# Tuning a nanobody against a diatom GrpE homolog

The starting design is a 124-residue nanobody, modelled with its three binding loops (CDR1, CDR2 and CDR3) and part of its framework lying across helices and strands of a GrpE protein homolog from Bacillariophyta, the diatoms. All structures and effects on binding here are computed predictions, not measurements.

Target, possibly one domain of the protein: MLDALDNFDRAFGSVEAESDFEKEVEAKYKAAYDLILETFKKLGVEQVETVGVEFDYEFHQAVMQKPSEEYEEGIVCEELAKGFKLNDQLIRAAMVVVAV

Starting nanobody: EVQLVESGGGLVRAGGSLRLSCAASLRSSDLDPLVFGWFRQDPGKEREFVAAISADGGITSYPDSVKGRFTISKDNARNAVYLQMNNLKPEDTAVYYCAVLVLIESEDDLYLYWGQGTQVTVSS

The two are predicted to dock like this:
Amino acid sequence: MLDALDNFDRAFGSVEAESDFEKEVEAKYKAAYDLILETFKKLGVEQVETVGVEFDYEFHQAVMQKPSEEYEEGIVCEELAKGFKLNDQLIRAAMVVVAV
Amino acid sequence: EVQLVESGGGLVRAGGSLRLSCAASLRSSDLDPLVFGWFRQDPGKEREFVAAISADGGITSYPDSVKGRFTISKDNARNAVYLQMNNLKPEDTAVYYCAVLVLIESEDDLYLYWGQGTQVTVSS
């Protein structure tokens, strides 16, 4: 059972480290997660780019639009859910907010 | 929860063929499988990538060491992934693991699940 990797991800998402030991544990958890992701990256699995890039209907799903002082109209200003691709072909669209 | 169960390993002569199966069970609609894969491992070494297939079955990937000899496929109805291994060589001897990369949508987090492995032994 590999549920331990699920627990690593949840721990990183909800825990703020308060001591040197806790920081070391979180770094080791993140390193294990990154190693897994790097393994699949060699296969051509990549995250879809989001914040700061032009909205791309092939890879992004716009969930909402909002005014932004930081980004020009049509630029993704927020990532709500991660997207992924394999060999540059879409597996799952990223859910984004687009600046208007 | 994800469970992966491999089968189909065994002893085969060099030049022969085997077909591995991986039965996948995903228990929650919150789990979005992205990629299924096969990896292999010799004792004392790190796991080596062997084949990948997108969850919808449309995209495959292989390292050069097995390209043209190994084929990954997915059964649309059964959540089953297969590895057809042809023209096997003694260096293909390893424990073979099925894996799935899953996105848990409520967490927006990526998880990797592994099976228990199945032994493949290729004799000269």

Numbering is sequential along each chain and follows no antibody scheme. The binder's V35, L101 and L112 gather around target F40, its L34 rests on target F84, I91 and R92, and its I59 meets target L86 and Q89. Salt bridges join binder D32 and E105 to target R92, and binder D108 to target K82.

Every mutation is in the binder. Each variant is built from, and compared with, the best design so far, called the reference.

## 1. Positions 34 and 61

What do L34→I in CDR1 and S61→Q in CDR2 do together? They give a predicted gain, and both enter the reference.

I34 stays on target F84 and I91 but leaves R92. Q61 keeps serine's hydrogen bond to the backbone of target L43, and its longer side chain adds packing there. The pose also shifts, shedding some CDR3 contacts, so neither mutation can take the credit alone.

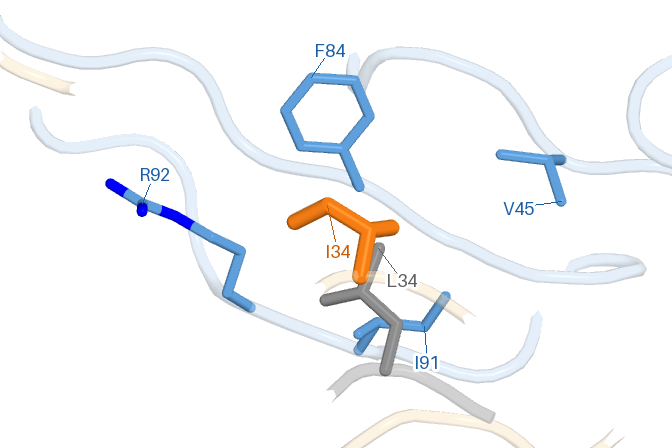
L34→I near target V45, F84, I91 and R92, with the old side chain gray, the new one orange and target residues blue. Throughout, dashed lines are the polar contacts of just the one model drawn; the text goes by what most predictions agree on, which may be fewer bonds.

## 2. Positions 59 and 110

How does I59→L in CDR2 fare alongside L110→P in CDR3? The predicted loss is large.

In the reference, I59 lies against target L86 and Q89, and L110 against target L2 and F84. The variant has no reliable pose. Proline may distort CDR3, though the reshaped side chain at 59 could also contribute.

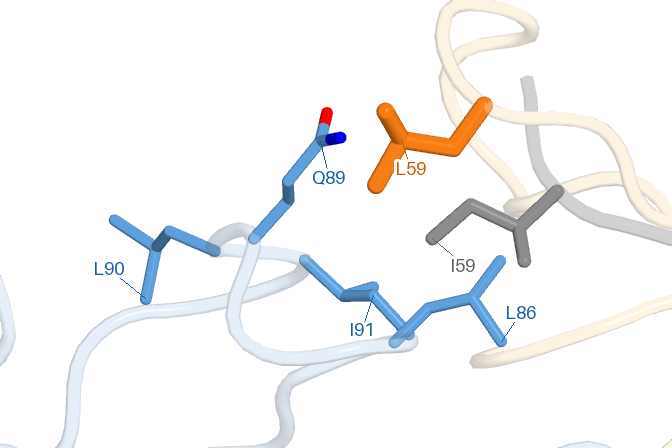
I59→L beside target L86, Q89, L90 and I91.

## 3. Position 54

What happens when S54→D adds a negative charge to CDR2? A predicted loss follows.

S54 sits against target I91. The variant cannot be placed with confidence, but a bulkier, charged group plausibly fits poorly beside that hydrocarbon side chain.

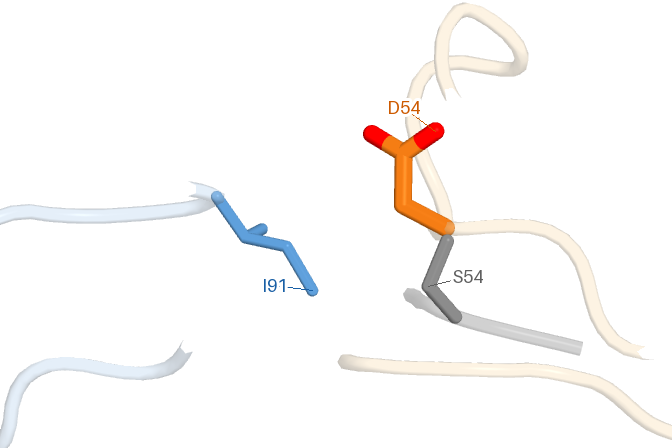
S54→D next to target I91.

## 4. Positions 109 and 112

What comes of D109→I and L112→Q, both in CDR3? Predicted binding is essentially unchanged, so the reference stays.

I109 gives up aspartate's hydrogen bond to target N7. L112 covers target Y33, I36, L37 and F40, whereas Q112 keeps I36 and F40 and hydrogen-bonds to the I36 backbone. The pose shifts, bringing binder Q61 onto target L86, and the new contacts may offset those lost.

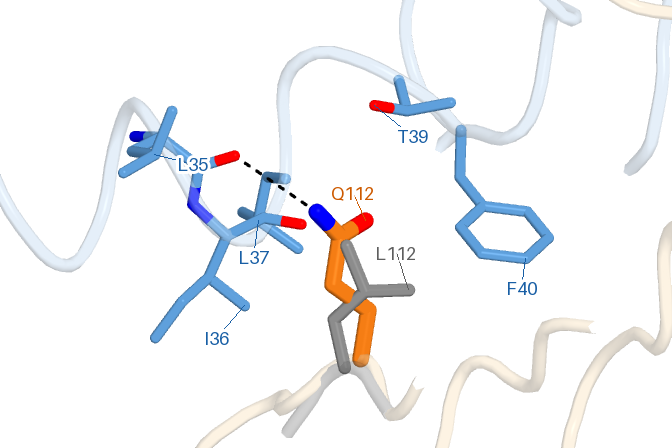
L112→Q near target L35, I36, L37, T39 and F40, with the old binder laid onto the new pose.

## 5. Positions 54 and 110

Where do S54→N and L110→I lead? They lead to a large predicted loss.

No dependable pose shows what becomes of the contacts of S54 with target I91, or of L110 with target L2 and F84. Asparagine adds bulk and isoleucine branches nearer the backbone; either could disturb the fit.

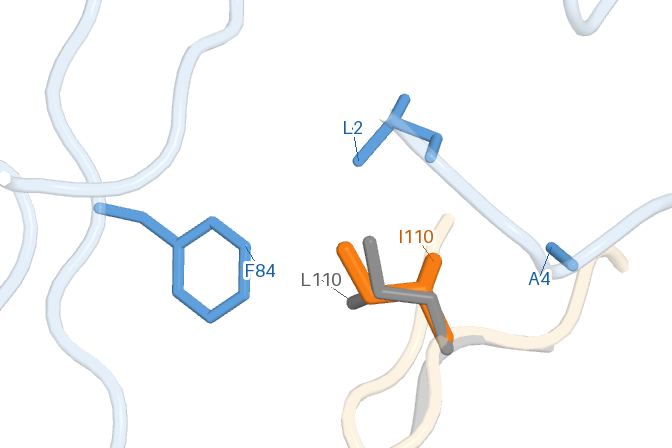
L110→I near target L2, A4 and F84, with the variant laid onto the earlier pose.

## 6. Positions 56 and 61

How does CDR2 take D56→E with Q61→L? The pair brings a predicted loss.

D56 only grazes target L90, while Q61 packs against target L43 and bonds to its backbone. Leucine's side chain cannot form that bond, a possible cause, but the pose is uncertain and the mutations are not separated.

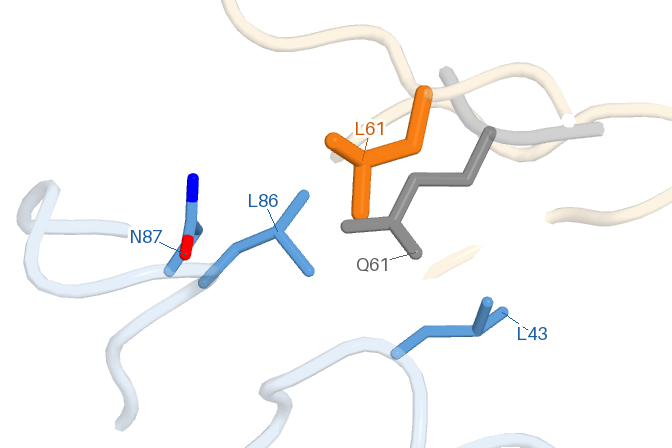
Q61→L beside target L43, L86 and N87.

## 7. Position 112

What does L112→H do in CDR3? It registers a predicted loss.

Leucine's packing against target Y33, I36, L37 and F40 gives way to an unresolved pose. Polarity alone seems an incomplete explanation, since glutamine is tolerated in variant 4. Histidine's rigid ring may adapt less readily to this helix.

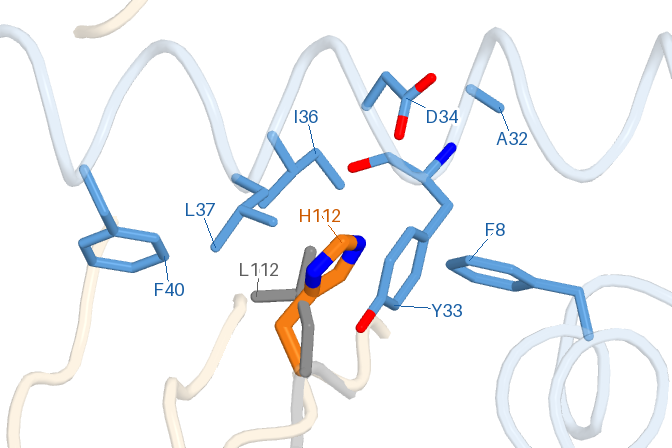
L112→H among target residues including Y33, I36, L37 and F40.

## 8. Position 34

What is the effect of I34→D in CDR1? The result is a large predicted loss.

I34 nestles against target F84 and I91, and the variant finds no convincing pose. Burying aspartate there would strip water from its charge against nonpolar neighbours, which probably explains the cost.

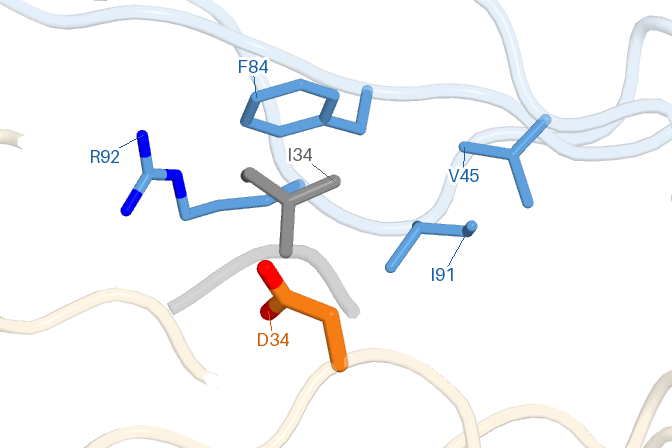
I34→D near target V45, F84, I91 and R92.

## 9. Positions 32 and 54

What if D32→Q in CDR1 accompanies S54→R? This variant shows a predicted loss.

Neutral glutamine cannot reproduce the salt bridge from D32 to target R92, and arginine puts a long, positive side chain where S54 meets target I91. Either could be responsible, and the pose is too uncertain to say more.

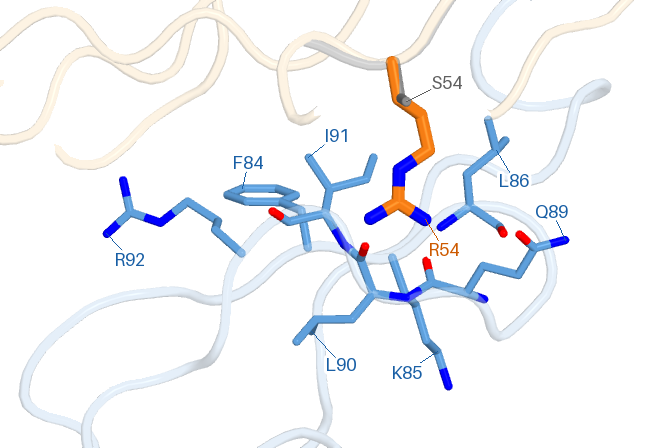
S54→R near target F84, L86, I91 and R92, with the variant laid onto the earlier pose.

## 10. Position 54

How does S54→Q perform alone? It produces a large predicted loss.

No trustworthy pose remains once glutamine replaces the serine against target I91. Because glutamine is neutral, limited room looks a better general explanation for this position than charge.

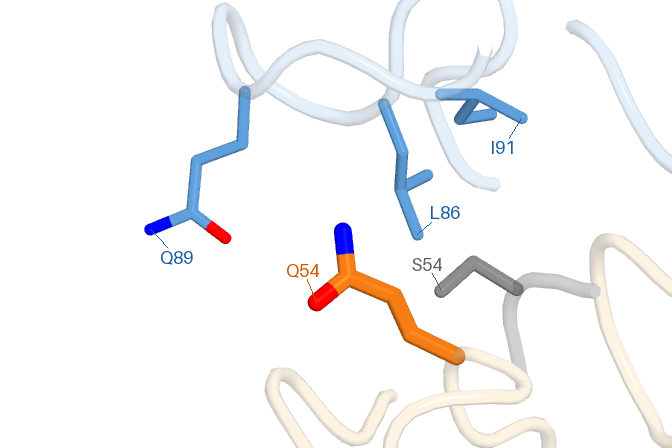
S54→Q beside target L86, Q89 and I91.

## 11. Position 54

And S54→T, which keeps the hydroxyl and adds a methyl group? It too gives a predicted loss.

The binder's placement is again uncertain. Serine's spot against target I91 appears too snug for even one extra branch.

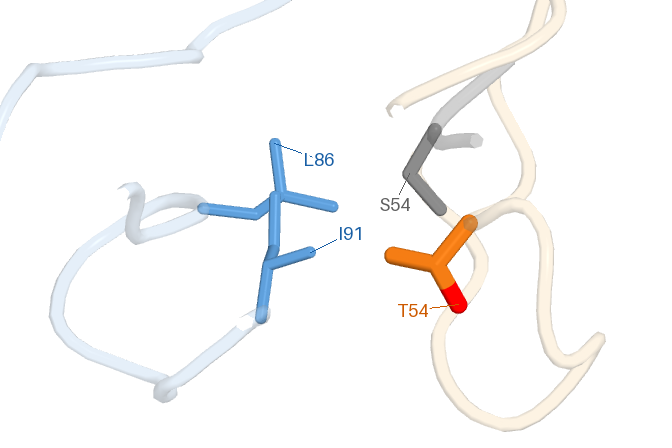
S54→T beside target L86 and I91.

## 12. Positions 52 and 111

What follows from A52→W in CDR2 and Y111→F in CDR3? Together they cause a large predicted loss.

A52 just brushes target L43, and Y111 has no lasting target contact. The variant lacks a credible pose. Tryptophan may overcrowd alanine's space, although the missing tyrosine hydroxyl cannot be excluded.

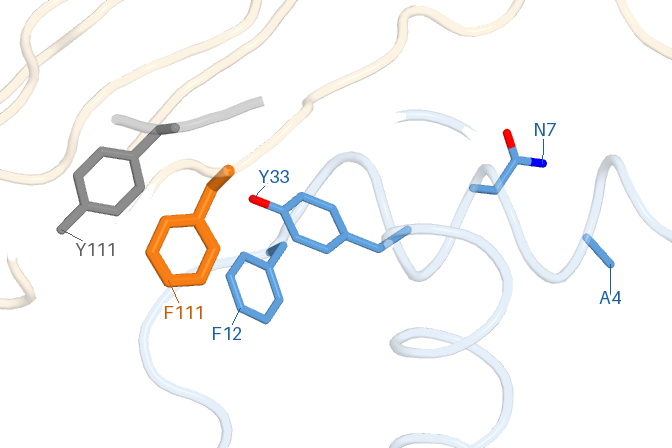
Y111→F near target A4, N7, F12 and Y33.

## 13. Position 111

What does Y111→D do by itself? It yields a large predicted gain and joins the reference.

Tyrosine has no consistent partner on the target, and aspartate only skims target Y33, so the contacts do not explain a change this big. Perhaps a small, charged residue suits the loop's shape or exposure better.

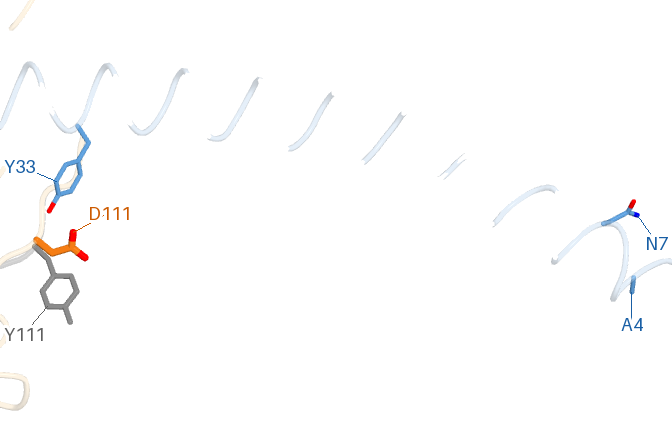
Y111→D near target A4, N7 and Y33.

## 14. Positions 61 and 110

How does the reversal Q61→S combine with L110→W? The outcome is a predicted loss.

S61 hardly reaches target L43, giving up glutamine's hydrogen bond and packing. W110 keeps leucine's contact with target F84 and adds L37, while binder D108 loses its salt bridge to target K82. The added packing apparently fails to compensate.

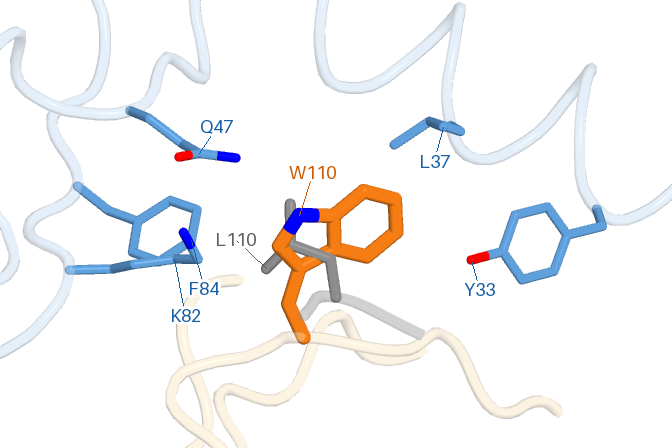
L110→W among target Y33, L37, Q47, K82 and F84.

## 15. Position 110

What about L110→W alone? Predicted binding holds level, and the reference keeps leucine.

Tryptophan trades target F84 for A4, L5, Y33 and L37, and hydrogen-bonds to the A4 backbone. Binder D108 exchanges its salt bridge with target K82 for a bond to that residue's backbone. The comparison points to Q61→S as the source of the loss in variant 14.

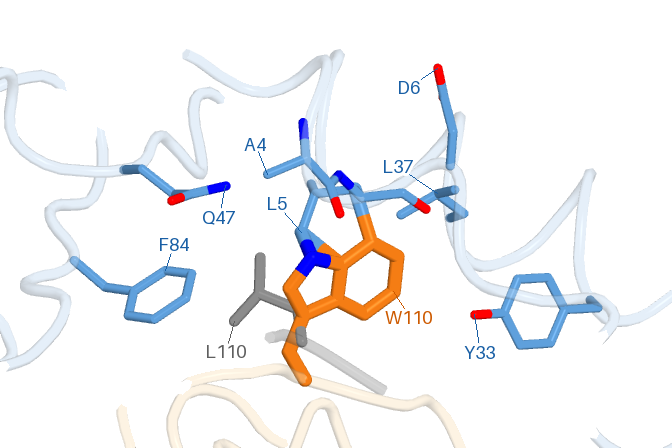
L110→W among target residues including A4, L5, Y33, L37 and F84.

## 16. Positions 35 and 54

What results from V35→L in CDR1 with S54→L? The design suffers a large predicted loss.

V35 rests on target F40 and S54 on target I91, and enlarging both leaves no reliable pose. Crowding at 54 would match earlier variants, but the share due to V35→L is unknown.

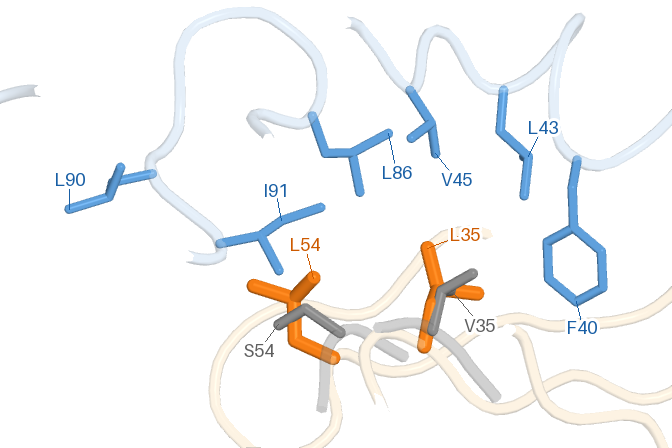
V35→L and S54→L near target F40, L43, V45, L86, L90 and I91.

## 17. Positions 32 and 36

How does CDR1 respond to D32→L and F36→L? The answer is a predicted loss.

L32 makes only glancing contact with target R92, where aspartate forms a salt bridge. Binder position 36 stays at the fringe of target F40. The missing charge pair is the likelier cause, though F36 may also support the nanobody's own fold.

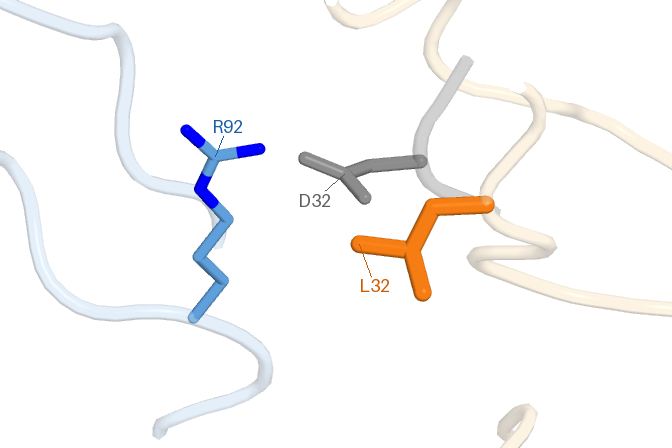
D32→L next to target R92.

## 18. Positions 33 and 110

What happens when P33→I in CDR1 is paired with L110→W? There is a predicted gain, and both are carried forward.

Neither residue at 33 contacts the target steadily. W110 retains leucine's partner, target F84, and adds L37 and K82. Binder L101 also reaches F84, while binder D108 gains target A81 and swaps its K82 salt bridge for a backbone hydrogen bond.

Since L110→W alone changes little, P33→I seems to matter, by itself or with tryptophan, perhaps by relaxing the CDR1 backbone.

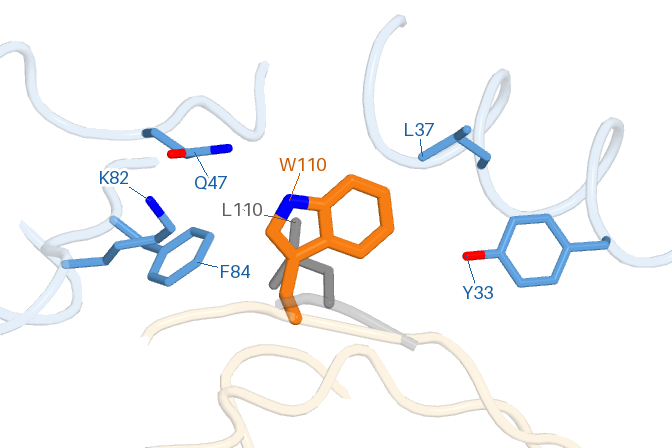
L110→W beside target Y33, L37, Q47, K82 and F84.

## 19. Positions 61 and 110

What do Q61→L and W110→Y bring? They bring a large predicted loss, and the reference stands.

Leucine cannot supply the side-chain hydrogen bond to target L43, and tyrosine offers less surface than tryptophan to target L37, K82 and F84. Both may contribute, but no firm pose is available to check.

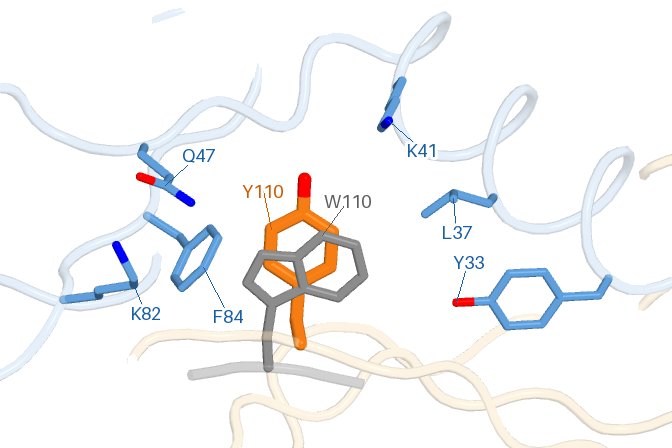
W110→Y among target Y33, L37, K41, Q47, K82 and F84.

## The resulting design

Variant 18 is the best overall, a large predicted gain over the start. It carries P33→I, L34→I, S61→Q, L110→W and Y111→D.

Final nanobody: EVQLVESGGGLVRAGGSLRLSCAASLRSSDLDIIVFGWFRQDPGKEREFVAAISADGGITQYPDSVKGRFTISKDNARNAVYLQMNNLKPEDTAVYYCAVLVLIESEDDWDLYWGQGTQVTVSS

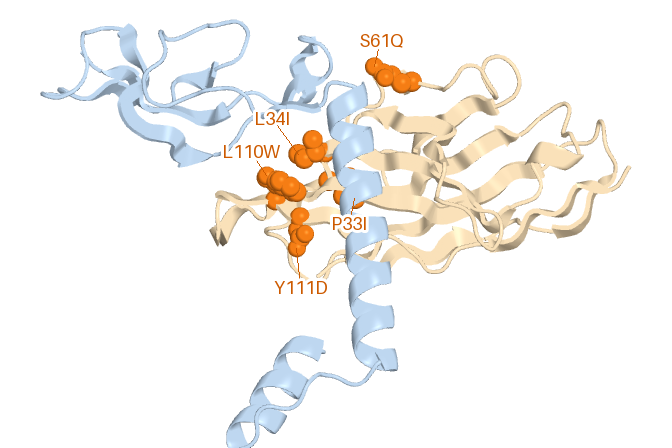
The whole final complex, with the target pale blue, the binder pale orange and side chains that differ from the start as orange spheres.

## What this target wants from a binder

The predictions favor a hydrophobic centre: binder I34 on target F84 and I91, binder V35 and L101 on target F40, and binder L112 along the same helix, flanked by framework F39, F49 and W114. Tryptophan at 110 is favored in company with I33.

Around that centre, they favor matched polar groups. Binder D32 and E105 pair with target R92, and binder Q61 bonds to the backbone of target L43. Aspartate at 111, which hydrogen-bonds to target Y33 in the final model, gives the clearest predicted gain from a single mutation.

They also favor keeping serine at 54, where every larger residue tried accompanies a predicted loss. Aspartate at 34 and histidine at 112 are disfavored on their own. Removing the acid at 32, replacing Q61, or introducing W52 or P110 looks risky too, though that evidence comes only from paired mutations.